# An antibody Fv against a Bacillales cobalamin biosynthesis protein

An arginine at the end of a helix stood out in the binding site on this Bacillales cobalamin biosynthesis protein, alongside two adjacent leucines and several acidic residues. All structures and binding effects described here came from computation, and none was measured.

Target sequence: MTTWNLKGTKSHLFICNGSSCMRKGGEEVTQAVRDEIGLLGLDEEVHTTRTRCNGRCKDACVVIAYPEGTWYRVDSPEIGRQIVRDMHEPILETHKVYQFVNGEMSPNPAASALVGISKKK

Starting antibody: VH: QVQLVQSGAEVKKPGASVKVSCKAFGYTFILYLVHWVRQAPGQGLEWVGWILPNNGRTNYAQKFQGRVTMTRDTSISTAYMELSRLRSDDTAVYYCARLLNPETGLDIWGQGTMVTVSS VL: DIQMTQSPSSVSASVGDRVTIACRASESVRNFLNWYQQRPGKAPQLLIYAASKLQSGVPSRFSGSGSGTDFTLTINSLQPEDFATYYCQQQPGPTGTFGGGTKLEIK

This is the structural model for those sequences.
Amino acid sequence: MTTWNLKGTKSHLFICNGSSCMRKGGEEVTQAVRDEIGLLGLDEEVHTTRTRCNGRCKDACVVIAYPEGTWYRVDSPEIGRQIVRDMHEPILETHKVYQFVNGEMSPNPAASALVGISKKK
Amino acid sequence: QVQLVQSGAEVKKPGASVKVSCKAFGYTFILYLVHWVRQAPGQGLEWVGWILPNNGRTNYAQKFQGRVTMTRDTSISTAYMELSRLRSDDTAVYYCARLLNPETGLDIWGQGTMVTVSS
Amino acid sequence: DIQMTQSPSSVSASVGDRVTIACRASESVRNFLNWYQQRPGKAPQLLIYAASKLQSGVPSRFSGSGSGTDFTLTINSLQPEDFATYYCQQQPGPTGTFGGGTKLEIK
Repeated sequence: MTTWNLKGTKSHLFICNGSSCMRKGGEEVTQAVRDEIGLLGLDEEVHTTRTRCNGRCKDACVVIAYPEGTWYRVDSPEIGRQIVRDMHEPILETHKVYQFVNGEMSPNPAASALVGISKKK
Repeated sequence: QVQLVQSGAEVKKPGASVKVSCKAFGYTFILYLVHWVRQAPGQGLEWVGWILPNNGRTNYAQKFQGRVTMTRDTSISTAYMELSRLRSDDTAVYYCARLLNPETGLDIWGQGTMVTVSS
Repeated sequence: DIQMTQSPSSVSASVGDRVTIACRASESVRNFLNWYQQRPGKAPQLLIYAASKLQSGVPSRFSGSGSGTDFTLTINSLQPEDFATYYCQQQPGPTGTFGGGTKLEIK
């Protein structure tokens, strides 16, 4: 049982550990992200949370970054490490499946993001 | 081929500063940490710190905090370590080395730069 | 603050011998433990990473074992070129702490 002091956190990563994401390597992604945070001494700057399903199972494994609101398709531990390193490589751009643009989430064409199933009745 | 090539030997007086360079070849410089490790004559390896060339983030061993500055120039794939207020026990060979990720070791080392501090 | 204790500090052995070098961490480093070889006048070279994984190009007579706090480097059938100093290093956090070294003298 842990209550962390979150003061000073600059980035919060939500790492999907839902059933689909876990079957597609979610634990390995979680460990790679956390190990990279430790390597770089970012434990007080970057907070991580394991979540249940986020509703984007075709993008497994999902990692969501705040405050930016970017949703990543993380299909290998190395992509997770690059998120922590704040890389601006072309490969990472193709993994940003959804982003906030002017207060609204939008799919990223560069990532060939699936729009997904409509929520309407 | 992947390699790290360091600048030449330096002789300095106590109180001076030294800046050692480490040029990377054959790999994408900004992706991986560059560590600095020193070795006094007849002694073991001592970690000095690292720099992430991507964004310039550094971490220094407590012993060197306030005296060491690590920088890089990404346009020429070169990392630098500057040590100030030199004293005789800073006499050592200074190595740079690459770290790929937390699960690997320092897989590529520079040839070393001898820094001698004497009056 | 993890301290790495290496033993023995030196060892003399003959060509063909089996040599074992121990490394102990003051707290668990999981399998984030590396071994390096340093020949006289040369930069260190990575031998073993992640406790037991052999670096590319390293002869199979070298092996690593252990996890947590206790680790071992083993050299089977010692060769003349194995005369060197060996260092362990932990890598689980933001720093990289080395052991004190083991000098291997071939005799």

Numbering is sequential along each chain, not by an antibody scheme. Initially, heavy Leu31, Leu52 and Asn54 met the target's Arg85, while heavy Leu33, Trp50, Leu52 and Leu99 covered its Leu39 and Leu40. Each variant was made from the incumbent, the best design up to that point.

## Variant 1

Light Arg30Thr with light Pro94Ser decreased predicted affinity sharply. Arg30 in CDR-L1 had formed a salt bridge with target Asp35, and Pro94 in CDR-L3 had rested against target Gly41. The variant could not be placed reliably; lost charge pairing or a looser loop may have been responsible.

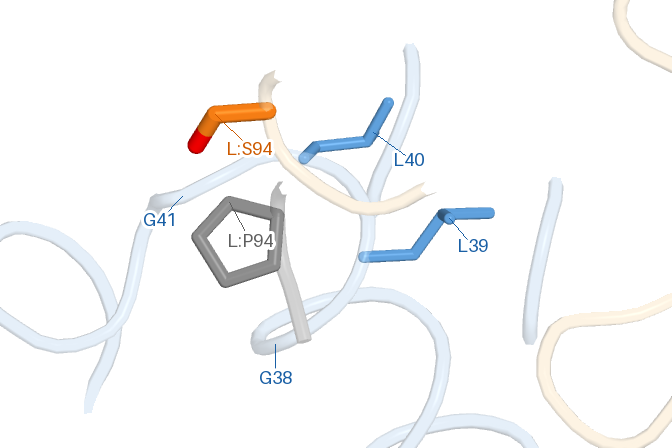
Light Pro94Ser near target Leu39 and Gly41, with the old side chain gray, the new one orange and target residues blue. Dashes in these pictures mark polar contacts in a single prediction; the text goes by what most predictions agree on, which may be fewer bonds.

## Variant 2

Heavy Leu31Glu and light Phe32Tyr brought a large decrease in predicted affinity and left the binding mode uncertain. Leu31 in CDR-H1 had touched target Met87 and Glu89, and Phe32 had lain against target Asp35. Repulsion from Glu89 was plausible, though the swaps were not separated.

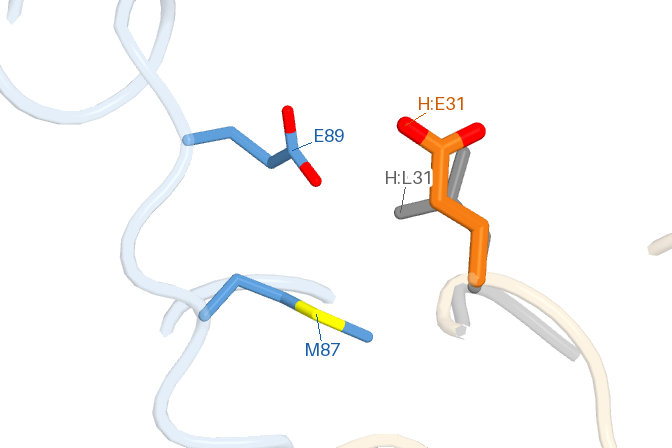
Heavy Leu31Glu, laid onto the earlier pose, near target Met87 and Glu89.

## Variant 3

With heavy Leu100Ile and light Leu33Phe, predicted affinity increased, and this variant became the incumbent. Heavy position 100 in CDR-H3 only grazed target Arg85 before and after, and light position 33 never held a steady target contact. The contacts did not explain the gain.

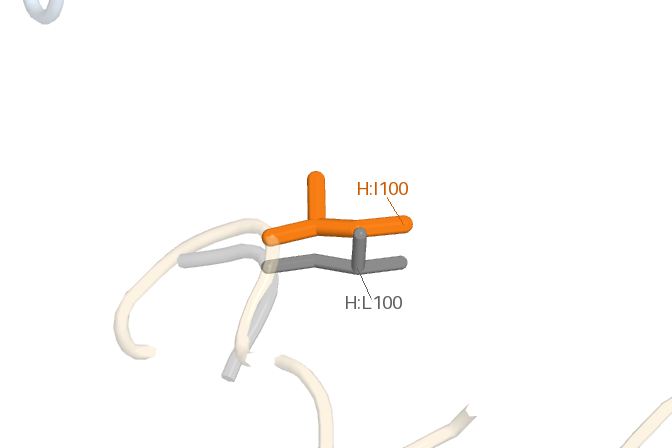
Heavy Leu100Ile, with no target residue close enough to draw.

## Variant 4

Heavy Ile100Ser plus light Gly93Arg decreased predicted affinity steeply, yielding no dependable complex. Ile100 had brushed target Arg85, and Gly93 target Gly38 and Leu39. Arginine may have crowded that helix, or serine may have supported CDR-H3 less well.

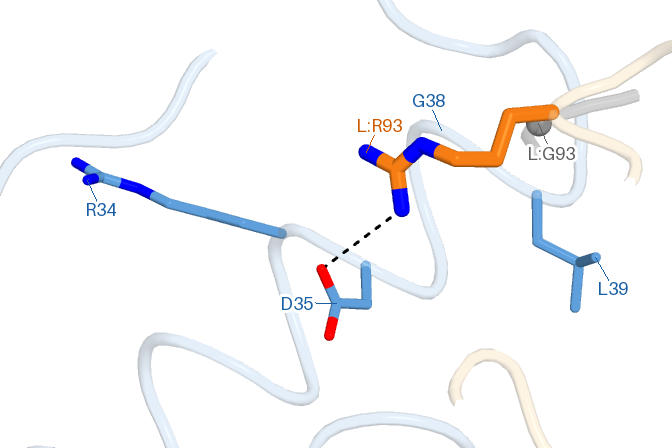
Light Gly93Arg near target Arg34, Asp35, Gly38 and Leu39.

## Variant 5

Heavy Leu31Arg alone increased predicted affinity and was carried forward. Arginine kept the backbone hydrogen bond to target Arg85 and the packing against target Met87, and added a salt bridge with target Glu89. Its long aliphatic stem probably stood in for leucine while its charged tip supplied the gain.

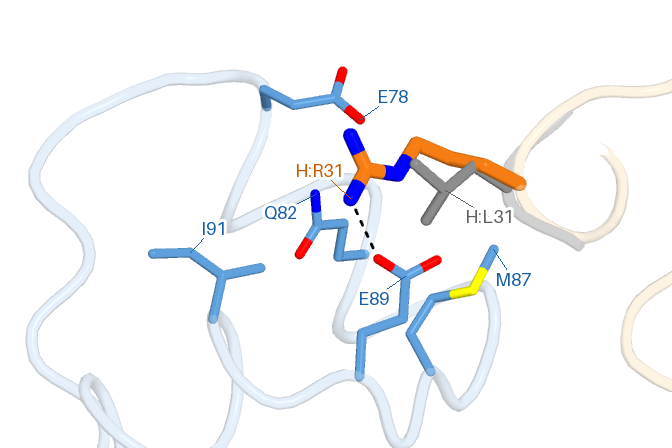
Heavy Leu31Arg near target Gln82, Met87 and Glu89.

## Variant 6

After heavy Arg31Asn and light Pro94Met, predicted affinity decreased greatly, and no trustworthy pose emerged. Short, neutral asparagine could not reproduce the salt bridge to target Glu89, while methionine replaced a rigid ring beside target Gly41. Either could have mattered.

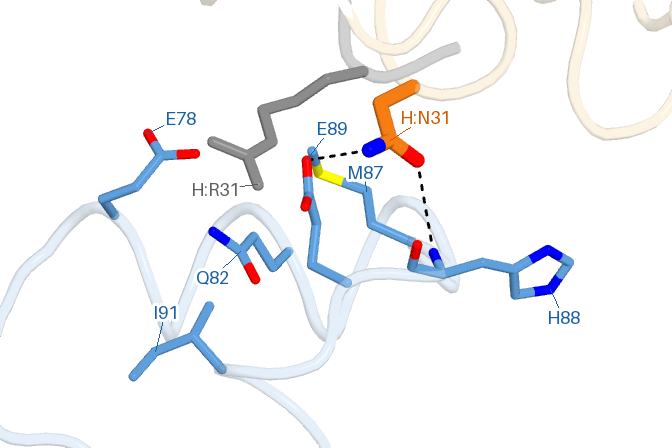
Heavy Arg31Asn near target Met87, His88 and Glu89.

## Variant 7

Heavy Arg31Trp and heavy Arg57Met together decreased predicted affinity sharply. Arg57 in CDR-H2 had hydrogen-bonded to the target backbone at Leu40 and Gly41, touched Leu42 and paired with Glu45. Removing the positive partners of both target Glu45 and Glu89 probably explained why the antibody's placement became uncertain.

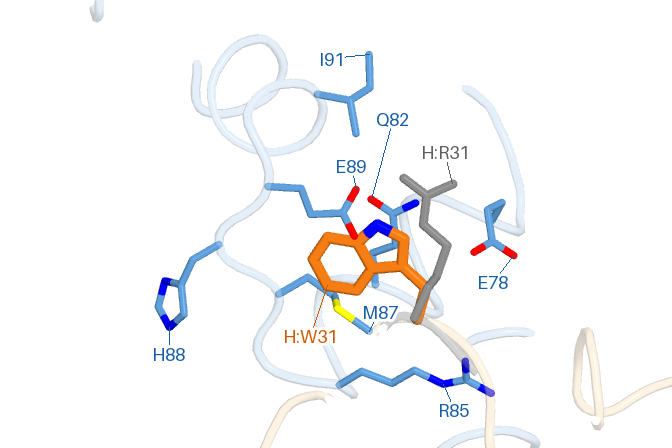
Heavy Arg31Trp, laid onto the earlier pose, near target Arg85, Met87 and Glu89.

## Variant 8

Heavy Tyr32Asp with light Pro94Gln decreased predicted affinity. Aspartate skimmed target Arg85 as tyrosine had, and glutamine kept proline's contact with target Gly41. The contacts therefore offered no explanation, although losing either ring might have loosened its loop.

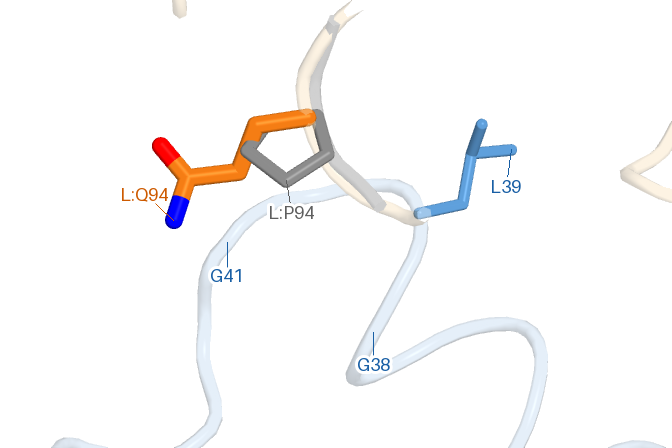
Light Pro94Gln near target Gly38, Leu39 and Gly41.

## Variant 9

Heavy Thr28Ile and heavy Leu99Met left predicted affinity essentially unchanged, so the incumbent stayed. Position 28 lost a marginal contact with target Glu89, while methionine preserved the hydrophobic packing against target Leu39. Elsewhere, light Gln91 reached Leu39, and heavy Ile100 lost a backbone hydrogen bond to target Arg85 that the incumbent had acquired. These changes may have offset one another.

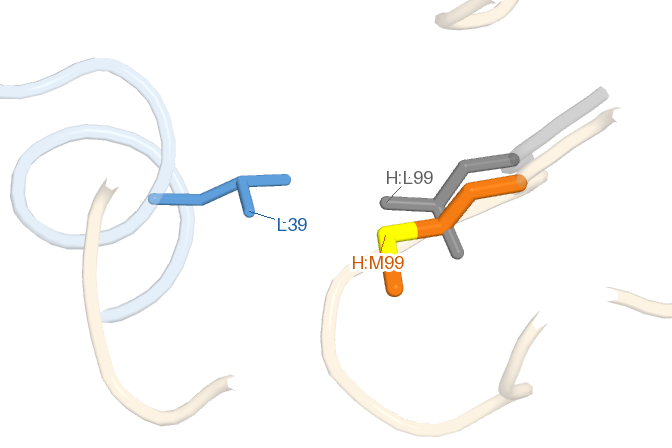
Heavy Leu99Met beside target Leu39.

## Variant 10

Heavy Ile100Glu and light Arg30Tyr produced a steep decrease in predicted affinity, with no reliable pose. Tyrosine could not replace the salt bridge to target Asp35. Ile100 had bonded to target Arg85 through its backbone, so an acidic side chain there was not necessarily positioned to pair with that arginine.

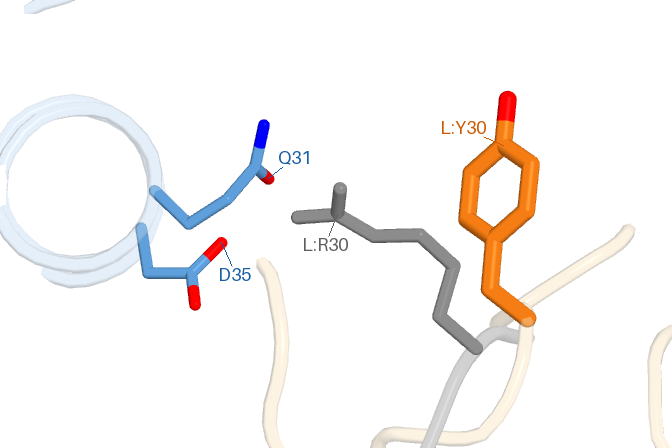
Light Arg30Tyr near target Gln31 and Asp35.

## Variant 11

With heavy Leu52Gly and heavy Asn101Asp, predicted affinity decreased greatly and the interface could not be modelled confidently. Leu52 had spanned target Leu40 and Arg85, and Asn101 had leaned on target Arg81. Glycine probably left a gap, and aspartate may have been repelled by nearby target Glu36.

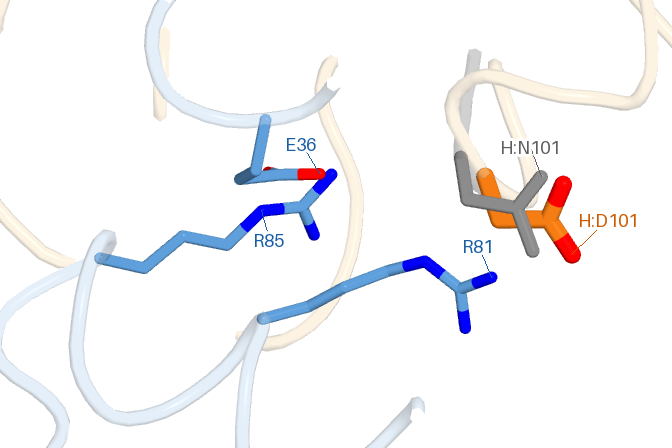
Heavy Asn101Asp, laid onto the earlier pose, near target Glu36, Arg81 and Arg85.

## Variant 12

Heavy Asn55Asp by itself decreased predicted affinity sharply, leaving no credible pose. Asn55 in CDR-H2 had only grazed target Arg85, so contacts did not account for the loss. Because the two side chains are similar in shape, added negative charge facing a largely acidic site was a possible cause.

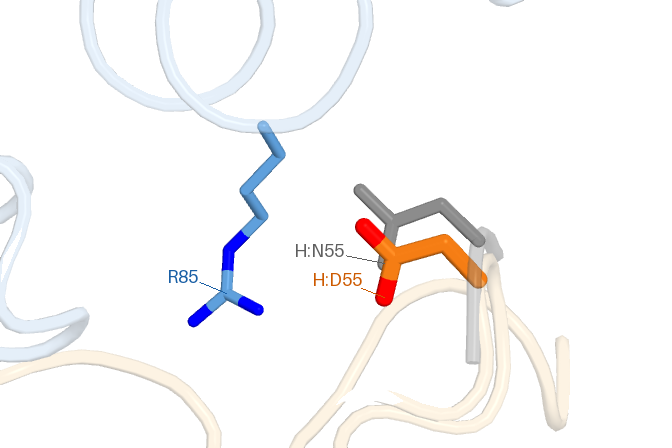
Heavy Asn55Asp beside target Arg85.

## Variant 13

Heavy Ile30Thr plus heavy Arg57Gly caused a large decrease in predicted affinity, and the complex was poorly defined. Ile30 had made only glancing contact with target Met87 and Glu89, whereas Arg57 had engaged target Leu40 through Leu42 and Glu45. Losing the arginine seemed the likelier cause, but it was not tested alone.

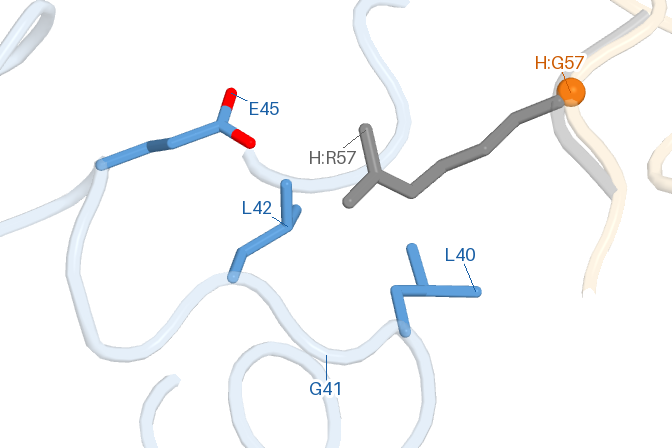
Heavy Arg57Gly, laid onto the earlier pose, near target Leu40, Gly41, Leu42 and Glu45.

## Variant 14

The single swap heavy Leu99Gly decreased predicted affinity steeply, with no convincing placement. Leucine had covered target Leu39, as had methionine in variant 9. This suggested a need for hydrophobic bulk here, though glycine could also have made CDR-H3 too flexible.

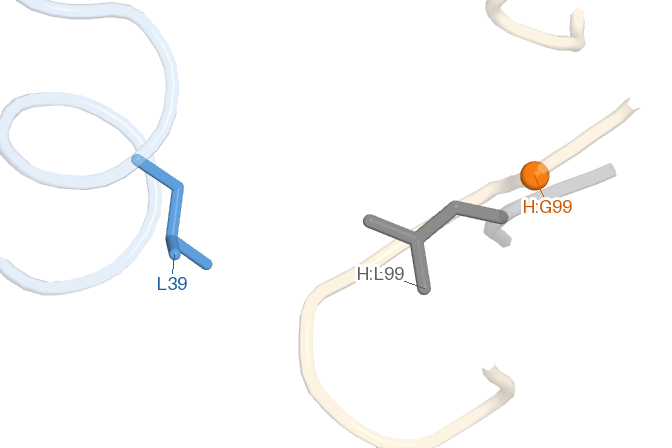
Heavy Leu99Gly beside target Leu39.

## Variant 15

Heavy Arg31Pro with heavy Pro102Ile decreased predicted affinity. Pro31 kept the contacts with target Arg85 and Met87 but lacked the Glu89 salt bridge. Ile102 still touched target Leu39 but no longer Asp35 or Glu36, and heavy Leu52 lost target Leu40. Any of these losses could have contributed.

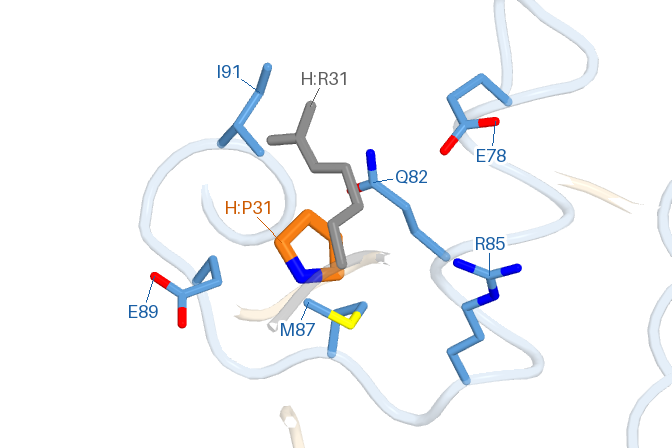
Heavy Arg31Pro near target Arg85, Met87 and Glu89.

## Variant 16

Light Pro92Asn and light Gly96Ala increased predicted affinity, and both entered the incumbent. Neither CDR-L3 position steadily contacted the target before or after, but light Gln91 now lay against target Leu39. A reshaped loop may have helped, although that same contact had appeared in variant 9 without a net gain.

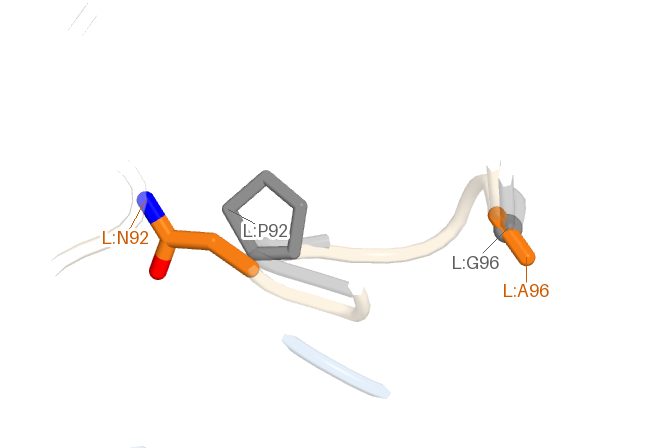
Light Pro92Asn and Gly96Ala, with no target residue close enough to draw.

## Variant 17

With heavy Asn54Asp and heavy Pro102Arg, predicted affinity decreased. Position 54 still touched target Met87 but traded hydrogen bonds to the target backbone at Arg85 and Asp86 for bonds to His88. Arg102 kept proline's packing and added a salt bridge and a hydrogen bond with target Asp35. Heavy Ile30 and Asn55 also gained contacts, with target Glu89 and Arg85 respectively. However, heavy Leu52 lost target Leu40, and heavy Arg57 lost its bonds to the target backbone. Disturbing CDR-H2 may have outweighed the additions.

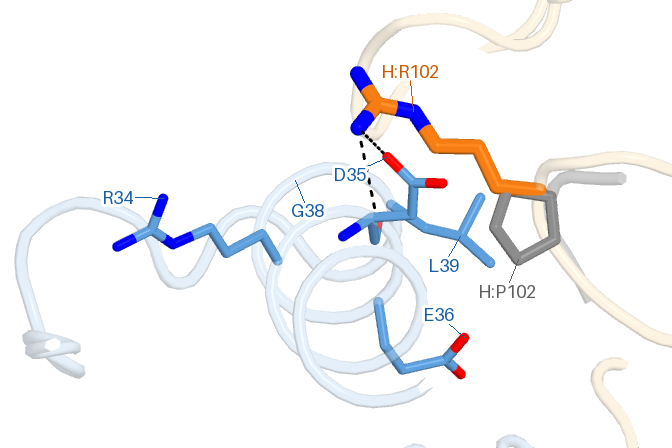
Heavy Pro102Arg near target Asp35, Glu36 and Leu39.

## The final design and what the target favored

Variant 16 was the best overall, carrying heavy Leu31Arg and Leu100Ile with light Leu33Phe, Pro92Asn and Gly96Ala. Its predicted affinity was far higher than the starting antibody's, and its interface was modelled with moderate confidence.

Final antibody: VH: QVQLVQSGAEVKKPGASVKVSCKAFGYTFIRYLVHWVRQAPGQGLEWVGWILPNNGRTNYAQKFQGRVTMTRDTSISTAYMELSRLRSDDTAVYYCARLINPETGLDIWGQGTMVTVSS VL: DIQMTQSPSSVSASVGDRVTIACRASESVRNFFNWYQQRPGKAPQLLIYAASKLQSGVPSRFSGSGSGTDFTLTINSLQPEDFATYYCQQQNGPTATFGGGTKLEIK

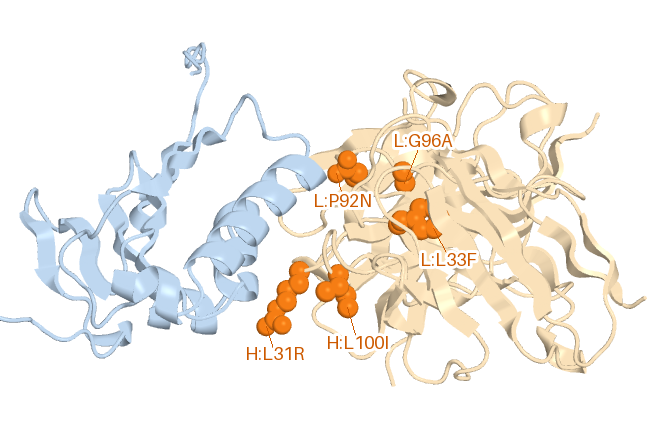
The final complex, with the target pale blue, the binder pale orange and side chains that differ from the start as orange spheres.

The predictions favored a hydrophobic centre over target Leu39 and Leu40, supplied by heavy Leu33, Trp50, Leu52 and a leucine or methionine at heavy 99. Around it, they favored arginines facing the target's acids: heavy 31 for Glu89, heavy 57 for Glu45 and light 30 for Asp35. Only the first was isolated by a single swap. Target Arg85 was held by packing and backbone-mediated hydrogen bonds, the latter involving heavy Arg31, Asn54 and Ile100, while heavy Glu103 paired with target Arg81.

Swaps with little direct contact could help, but the predictions favored keeping the prolines at heavy 102 and light 94, on evidence from paired swaps only. They disfavored cutting contact residues down to glycine, removing the surrounding arginines and adding acids: every variant that introduced aspartate or glutamate decreased predicted affinity, even beside target Arg85.